User: The binder is a nanobody covering a helix and nearby loops on the surface of CysO, an archaeal sulfur carrier protein.

Target: MKIREIYVRFFGIISSETGHKEIKISTDAKNIGELIVEVCNKYDNLKKRLLSSEDSVLNRHVRCYVNGMDIRLIREYKTRLMDGDKILFLVSFQGG

Starting binder: EVQLLESGGGLVQAGDSLRLSCAASGRTSFIYGMGWFRQAPGKEREFVAAINRLGDRTYYADSVKGRFTISRDNAKNTVYLQMNSLKPEDTAIYYCAARVGLPPYGPRDPEAYDYWGQGTQVTVSS

Folding the sequences together gives this model.
Amino acid sequence: MKIREIYVRFFGIISSETGHKEIKISTDAKNIGELIVEVCNKYDNLKKRLLSSEDSVLNRHVRCYVNGMDIRLIREYKTRLMDGDKILFLVSFQGG
Amino acid sequence: EVQLLESGGGLVQAGDSLRLSCAASGRTSFIYGMGWFRQAPGKEREFVAAINRLGDRTYYADSVKGRFTISRDNAKNTVYLQMNSLKPEDTAIYYCAARVGLPPYGPRDPEAYDYWGQGTQVTVSS
């Protein structure tokens, strides 16, 4: 079991509405999908902002980047995590 | 990883109630949701009920709506299936299943579930 240090940042309206700017997390999450579940289990206000109430995915305007690359261009929720990875969540009103 | 242990099955008469439990252990902090499936002899495994761990959203097969209730106790990493007004056609092996991380499939699809229990027999006599 491998523990990773992951840095999670929240930008714009996500940060202002939830009060979270950056979280440093030590985790054995294997991919982004597991990390999102772990963060949302711990921080209820992040859960309410990040996840759709009607399906098992990020809110459709929420984007997630790993080291500057949109996870839609990698492997979506199966995108693997590496020690020191920098994760960014933001709201985009373009491109869905 | 995640281990699931079902309990509460047994032999009952039509009209009776029964409560199933499923306890999760291991990497439980990554569980998105849990559900119940059942398989009767000669039939394919079918969806019964599911509940998301992150919220109170529940899902039921049409055949059990109004009779079965799924609930959870997150402190114990346990889900329950309360089965009321049982019918002989509810006779099956009931399997607990867990969804880990954000899944690509909906809660009714067995492909959405990464871990499965060994099952508990429910038999409803007429």

Advisor: All structures and binding effects here are computed, not measured, however plausible they look. Residues are numbered sequentially along each chain, without an antibody numbering scheme. Every replacement is in the binder, and each step is compared with the reference, the best design so far.

User: Leu54 in CDR2 rests against the target's Cys40, Asn41 and Lys47, with a backbone hydrogen bond to Lys47. Any binding penalty from L54V?

Advisor: Yes, a large predicted penalty. No reliable bound arrangement emerges, so there are no new contacts to read. Valine may be too short to fill this spot.

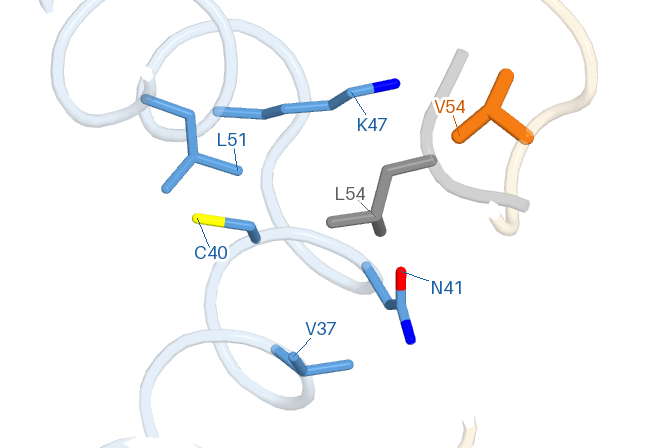
L54V near target Val37, Cys40, Asn41, Lys47 and Leu51, with the old side chain gray, the new one orange and target residues blue. Dashes in these pictures mark polar contacts in a single prediction; the discussion ignores those that don't recur across predictions.

User: Gly55 in CDR2 only grazes the target's Lys47. How do you evaluate the effect of G55L on affinity?

Advisor: Predicted affinity increases, and this becomes the reference. Leu55 lies against target Ser53 and Ser56, probably covering loop surface that glycine leaves open. The binder's Arg27 also gains contact with target Lys30.

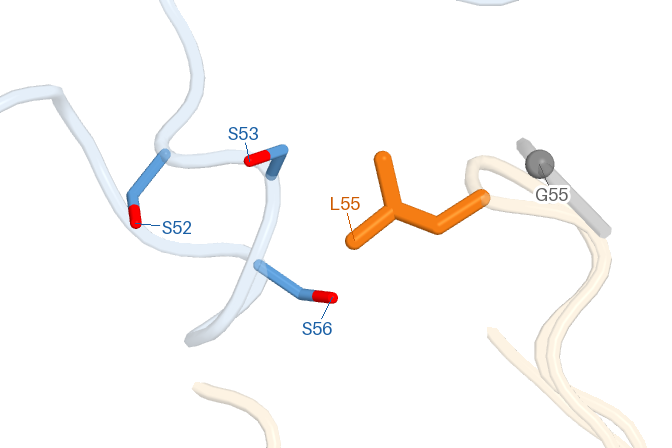
G55L beside target Ser52, Ser53 and Ser56.

User: Ser29 in CDR1 has no persistent target contact in this reference. Explain what S29T does to binding.

Advisor: It leaves predicted binding about the same, so serine stays. Threonine finds no lasting partner either, and its extra methyl group seems to add nothing.

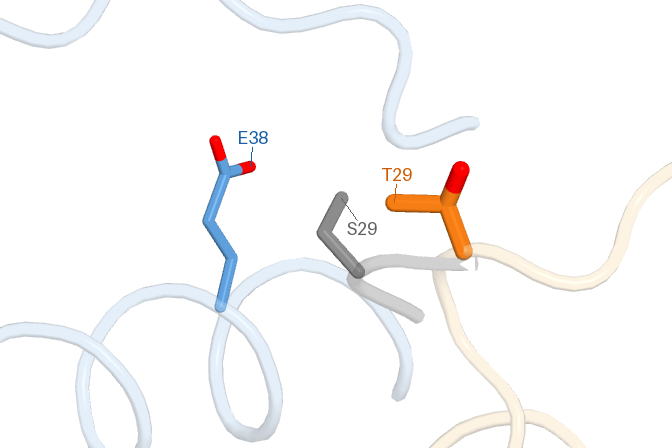
S29T with target Glu38.

User: Leu54 now touches the target's Val37, Cys40 and Asn41, still bonding to Lys47 through its backbone. Is binding worse or better with L54R?

Advisor: Far worse in the prediction, with no dependable docking, so leucine is kept. A long, positive side chain plausibly suits neither this partly nonpolar patch nor the neighboring target Lys47.

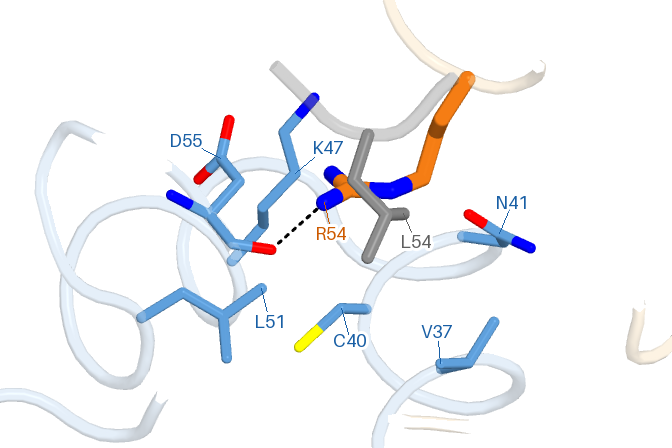
L54R among target Val37, Cys40, Asn41, Lys47, Leu51 and Asp55.

User: Ile31 in CDR1 just brushes the target's Val37. Is binding lower or higher after I31H?

Advisor: Lower, as modelled, so isoleucine remains. His31 holds no stable target contact. Elsewhere, the binder's Leu55 loses target Ser53 while its Leu102 gains target Ser56. A subtle shift in seating is possible, but the contacts give no clear cause.

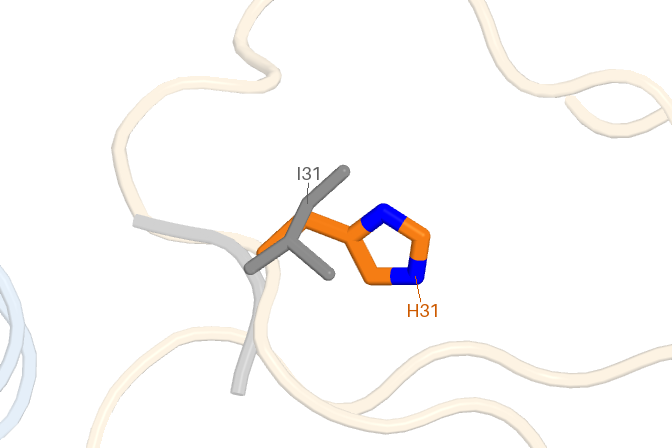
I31H, with no target residue near enough to draw.

User: Pro103 in CDR3 lightly touches the target's Val57 and Tyr77. Any binding penalty from P103S?

Advisor: None; it's a predicted bonus, and the new reference. Ser103 only skims target Ser56, Val57 and Tyr77. However, the binder's Leu54 gains target Leu51, and its Leu102 gains target Ser56 as its Leu55 lets go of that residue. Removing proline's rigid ring may let CDR3 settle more closely.

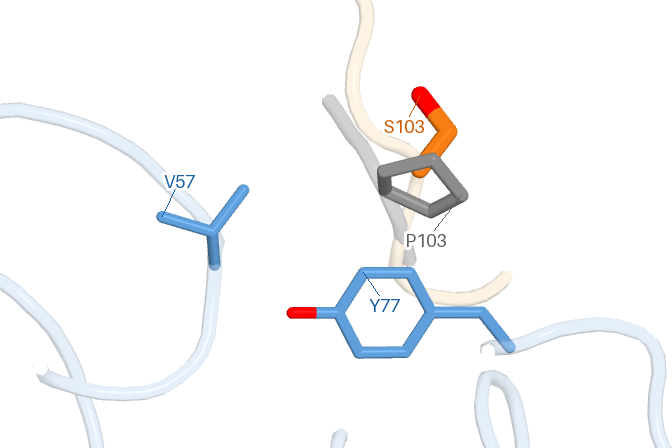
P103S near target Val57 and Tyr77.

User: Leu54 contacts target Val37, Cys40, Lys47 and Leu51. In CDR3, Arg99 grazes target Ser56, Val100 rests on target Glu34, and Pro104 brushes target Val57 and Tyr77. Evaluate the effect of L54I+R99Q+V100T+P104S on affinity.

Advisor: Computed affinity increases, and the whole set enters the reference. Ile54 leans only on target Lys47, while Gln99 and Ser104 remain peripheral. Thr100 keeps valine's shape and contact but adds a hydrogen bond to target Glu34, a natural use for a hydroxyl beside a carboxylate. The binder's Tyr32 now bonds to the backbone of target Asp55, and its Ser103 backbone to target Ser56. These bonds may help, but no single replacement can take the credit.

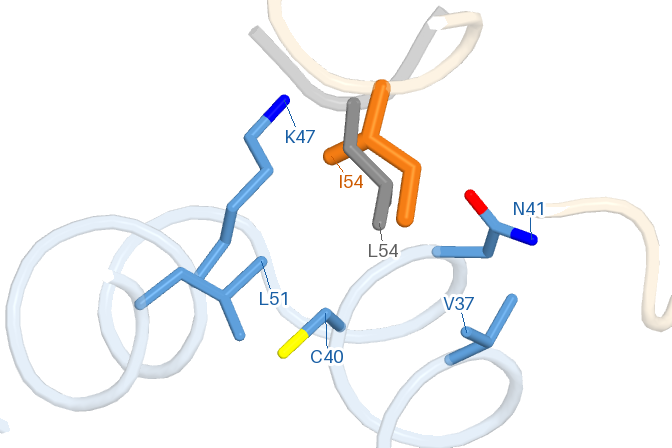
L54I with target Val37, Cys40, Asn41, Lys47 and Leu51.

User: Arg27 in CDR1 forms a salt bridge with target Glu34, bonds to the backbone of target Asp28, and lies against the similarly charged target Lys30. Explain what R27E does to binding.

Advisor: It impairs predicted binding, so arginine stays. Glu27 pairs with target Lys30 but gives up the Glu34 bridge and sits near negative Asp28. The binder's Tyr105 also loses its backbone bond to target Ser56. This mixed patch seems to prefer a positive partner.

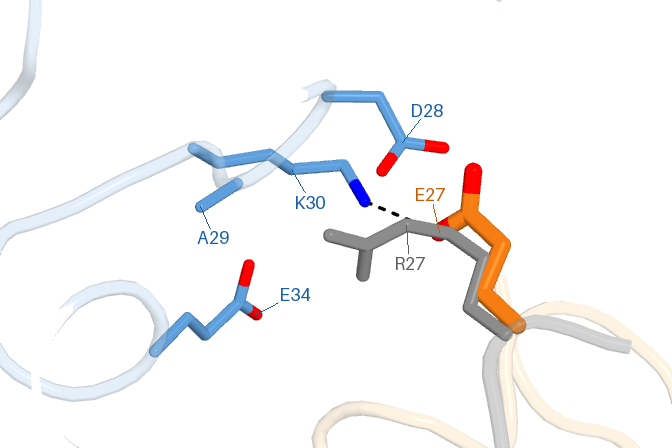
R27E among target Asp28, Ala29, Lys30 and Glu34.

User: Tyr105 in CDR3 bonds to the target's Ser56 through its backbone. Is binding worse or better with Y105L?

Advisor: Neither; the prediction is essentially unchanged, and tyrosine is retained. Leu105 makes the same backbone bond, which suggests the ring contributes little.

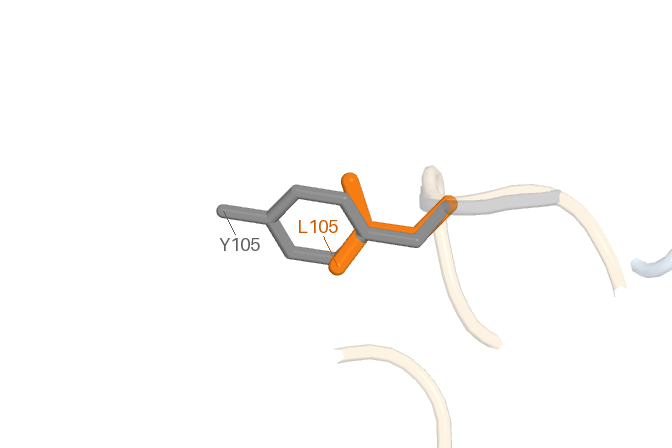
Y105L, with no target residue within drawing range.

User: Ile31 brushes target Val37, and Gly101 skims target Gly33, Glu34 and Val37. Leu102 nestles among target Ile36, Leu51, Ser56, Val57, Leu58 and Tyr77, bonding backbone to backbone with Gly33. Ser103 bonds likewise with target Ser56. Is binding lower or higher after I31Y+G101T+L102W+S103Y?

Advisor: Much lower by prediction, and the reference stands. The variant has no convincing placement on the target. Every replacement adds bulk, so crowding around the Leu102 pocket is plausible, though the blame cannot be divided.

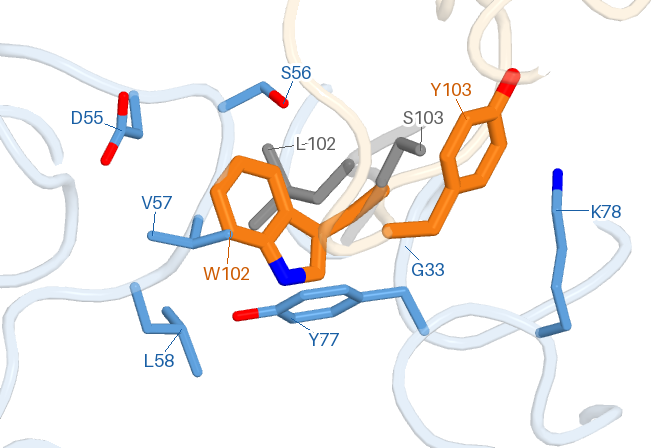
L102W+S103Y laid onto the earlier design's pose, with target Gly33, Asp55, Ser56, Val57, Leu58, Tyr77 and Lys78.

User: Ile54 leans on target Lys47, Gln99 grazes target Ser56, Leu102 fills that pocket, and Ser103 bonds to target Ser56. Any binding penalty from I54L+Q99L+L102D+S103V?

Advisor: Yes, a heavy one is predicted, with no trustworthy complex, and nothing is carried forward. Leucine at 54 served in earlier references. Asp102 is a likelier suspect, since burying a charge among nonpolar residues is costly, but this step does not isolate it.

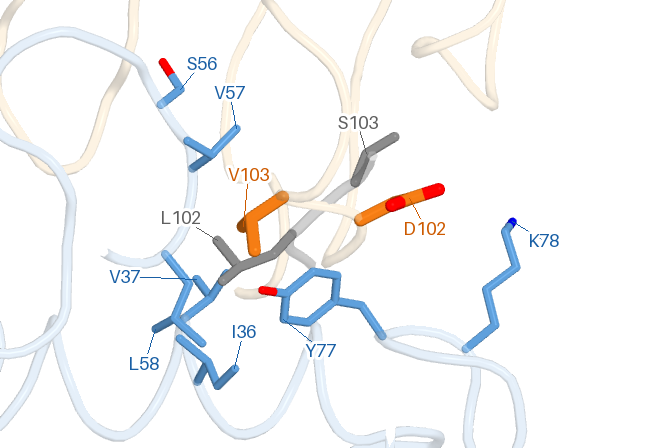
L102D+S103V near target Ile36, Val37, Ser56, Val57, Leu58, Tyr77 and Lys78.

User: Gly101 sits lightly against the target helix at Gly33, Glu34 and Val37. Evaluate the effect of G101N on affinity.

Advisor: Predicted affinity decreases sharply, so glycine stays. Asn101 presses on target Gly33. The binder's Thr100 loses its hold on target Glu34, and its Leu102 loses the backbone bond to Gly33. New contacts from binder Gln99 to target Ser56 and binder Leu102 to target Val37 do not compensate. A side chain here probably pushes the loop off the helix.

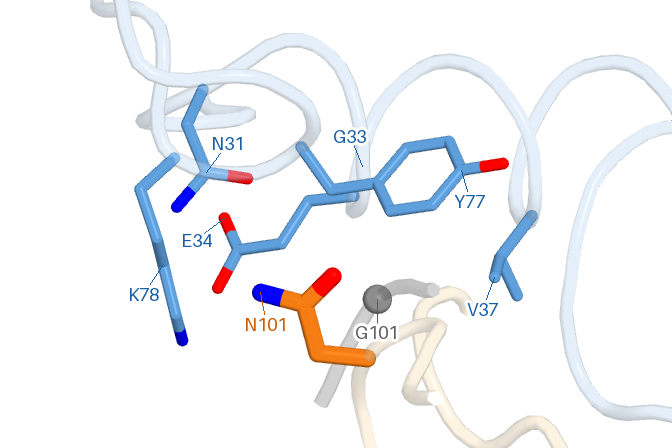
G101N with target Asn31, Gly33, Glu34, Val37, Tyr77 and Lys78.

User: Phe30 in CDR1 lies across the target's Asp28, Ala29, Glu34 and Glu38. Explain what F30Y does to binding.

Advisor: It leaves modelled binding much as it was, and phenylalanine remains. Tyr30 keeps those contacts and adds hydrogen bonds to target Thr27, Asp28 and the Ala29 backbone. These may merely replace bonds to water.

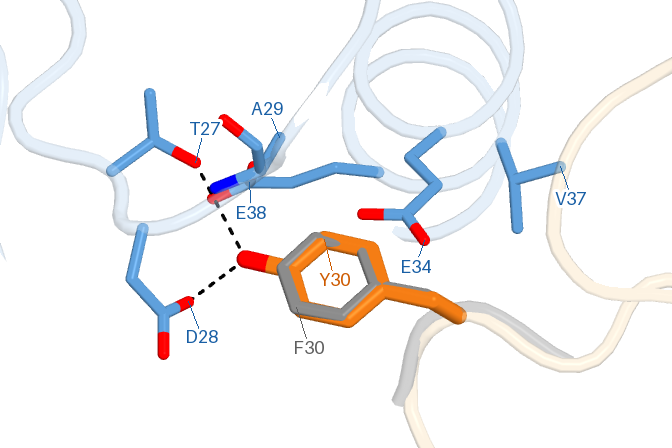
F30Y with target Thr27, Asp28, Ala29, Glu34, Val37 and Glu38.

User: Leu102 occupies its pocket, Ser103 bonds to target Ser56, Ser104 skims target Val57, Glu76 and Tyr77, and Tyr115 grazes target Lys30. Is binding worse or better with L102I+S103F+S104K+Y115L?

Advisor: Worse, as computed, so the set is dropped. Ile102 preserves the pocket contacts, and Phe103 keeps the backbone bonds while reaching target Lys78. Lys104 only brushes target Ser56 and Val57, and Leu115 has no regular partner. Binder Thr100 loses target Glu34, and binder Tyr105 loses its bond to target Ser56. Those losses may explain the result, without pointing to one replacement.

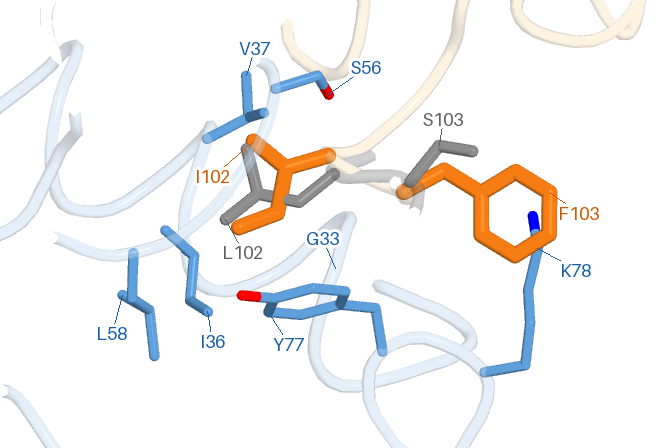
L102I+S103F among target Gly33, Ile36, Val37, Ser56, Leu58, Tyr77 and Lys78.

User: Tyr59 in CDR2 hydrogen-bonds to the backbone of target Glu54. Is binding lower or higher after Y59R?

Advisor: Neither; it is predicted to be essentially the same, so tyrosine stays. Arg59 forms a salt bridge with target Asp55 instead, apparently an even trade of polar contacts.

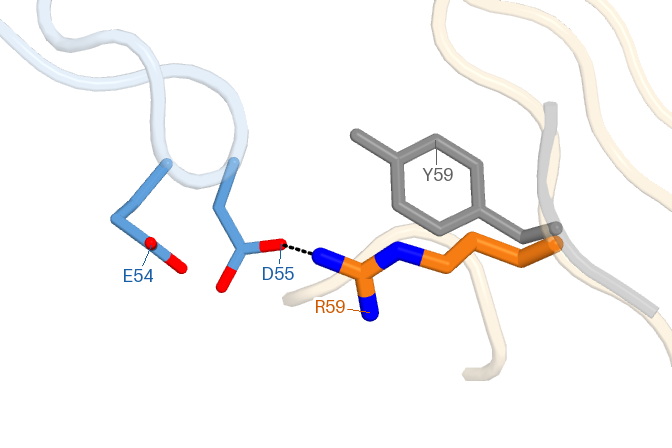
Y59R beside target Glu54 and Asp55.

User: Ser103 is tied through its backbone to the target's Ser56. Any binding penalty from S103I?

Advisor: Yes, a predicted penalty, and serine is kept. Ile103 loses those bonds and only grazes target Ser56, Val57, Tyr77 and Lys78. The binder's Leu102 and Tyr105 also lose Ser56. Since Phe103 kept its backbone bonds, branching close to the backbone may disturb them more than size does.

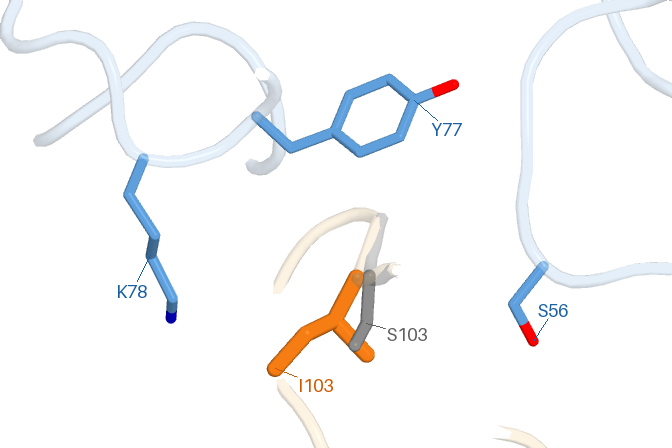
S103I near target Ser56, Tyr77 and Lys78.

User: Tyr32 in CDR1 rests on target Val37 and Ser56 and bonds to the backbone of target Asp55. Evaluate the effect of Y32W on affinity.

Advisor: There is no discernible effect on predicted affinity, so tyrosine remains. Trp32 keeps Val37 and Ser56, reaches target Leu51, and bonds to Ser56 instead of Asp55. Binder Ser103 and Tyr105 each lose a backbone bond to Ser56, perhaps cancelling the gain.

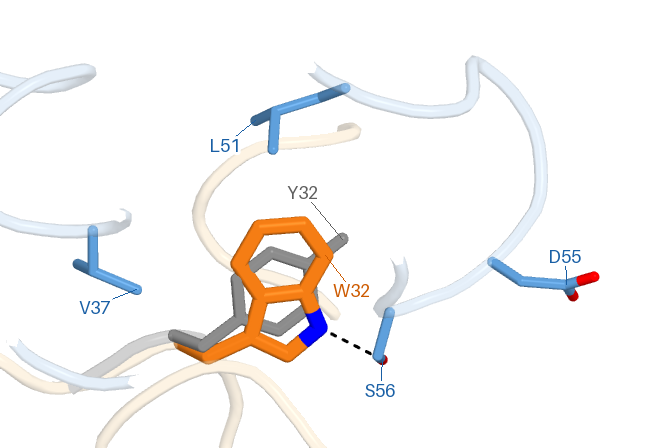
Y32W with target Val37, Leu51, Asp55 and Ser56.

User: Which design comes out best overall?

Advisor: The one carrying L54I+G55L+R99Q+V100T+P103S+P104S. It is predicted to bind far better than the start, with a confidently modelled interface.

Final binder: EVQLLESGGGLVQAGDSLRLSCAASGRTSFIYGMGWFRQAPGKEREFVAAINRILDRTYYADSVKGRFTISRDNAKNTVYLQMNSLKPEDTAIYYCAAQTGLSSYGPRDPEAYDYWGQGTQVTVSS

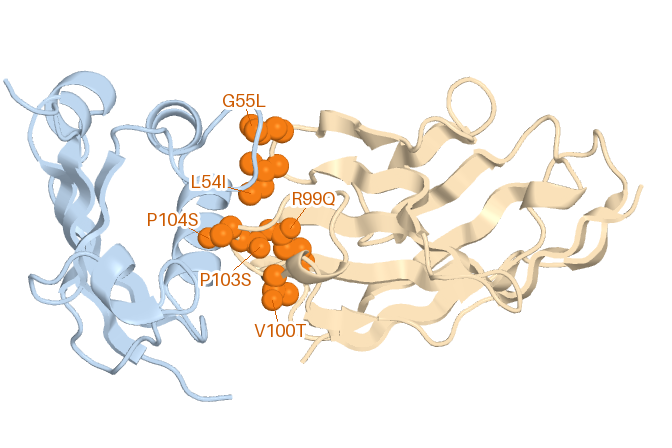
The final complex, with the target pale blue, the binder pale orange and side chains that differ from the start as orange spheres.

User: What does this target want from a binder?

Advisor: The predictions favor a closely seated CDR3. Leucine at binder position 102 fills the pocket lined by target Ile36, Leu51, Val57, Leu58 and Tyr77. Beside it, glycine at 101 leaves room for the helix, and serine at 103 allows backbone bonds to target Ser56. Threonine at 100 bonds to target Glu34, though it was introduced only in combination.

Around that core, they favor arginine at binder position 27 for the target's Asp28 and Glu34, aromatic rings at 30 and 32, isoleucine at 31, leucine or isoleucine at 54, and leucine at 55. Binder Glu1 and Asp114 add salt bridges to target Lys30 and Lys78, although neither was varied. Positions 29, 59 and 105 tolerate the alternatives tried.

They disfavor valine or arginine at binder position 54, glutamate at 27, histidine at 31, asparagine at 101, and proline or isoleucine at 103. Tryptophan or aspartate at 102 is also best avoided, on the weaker evidence of combined replacements.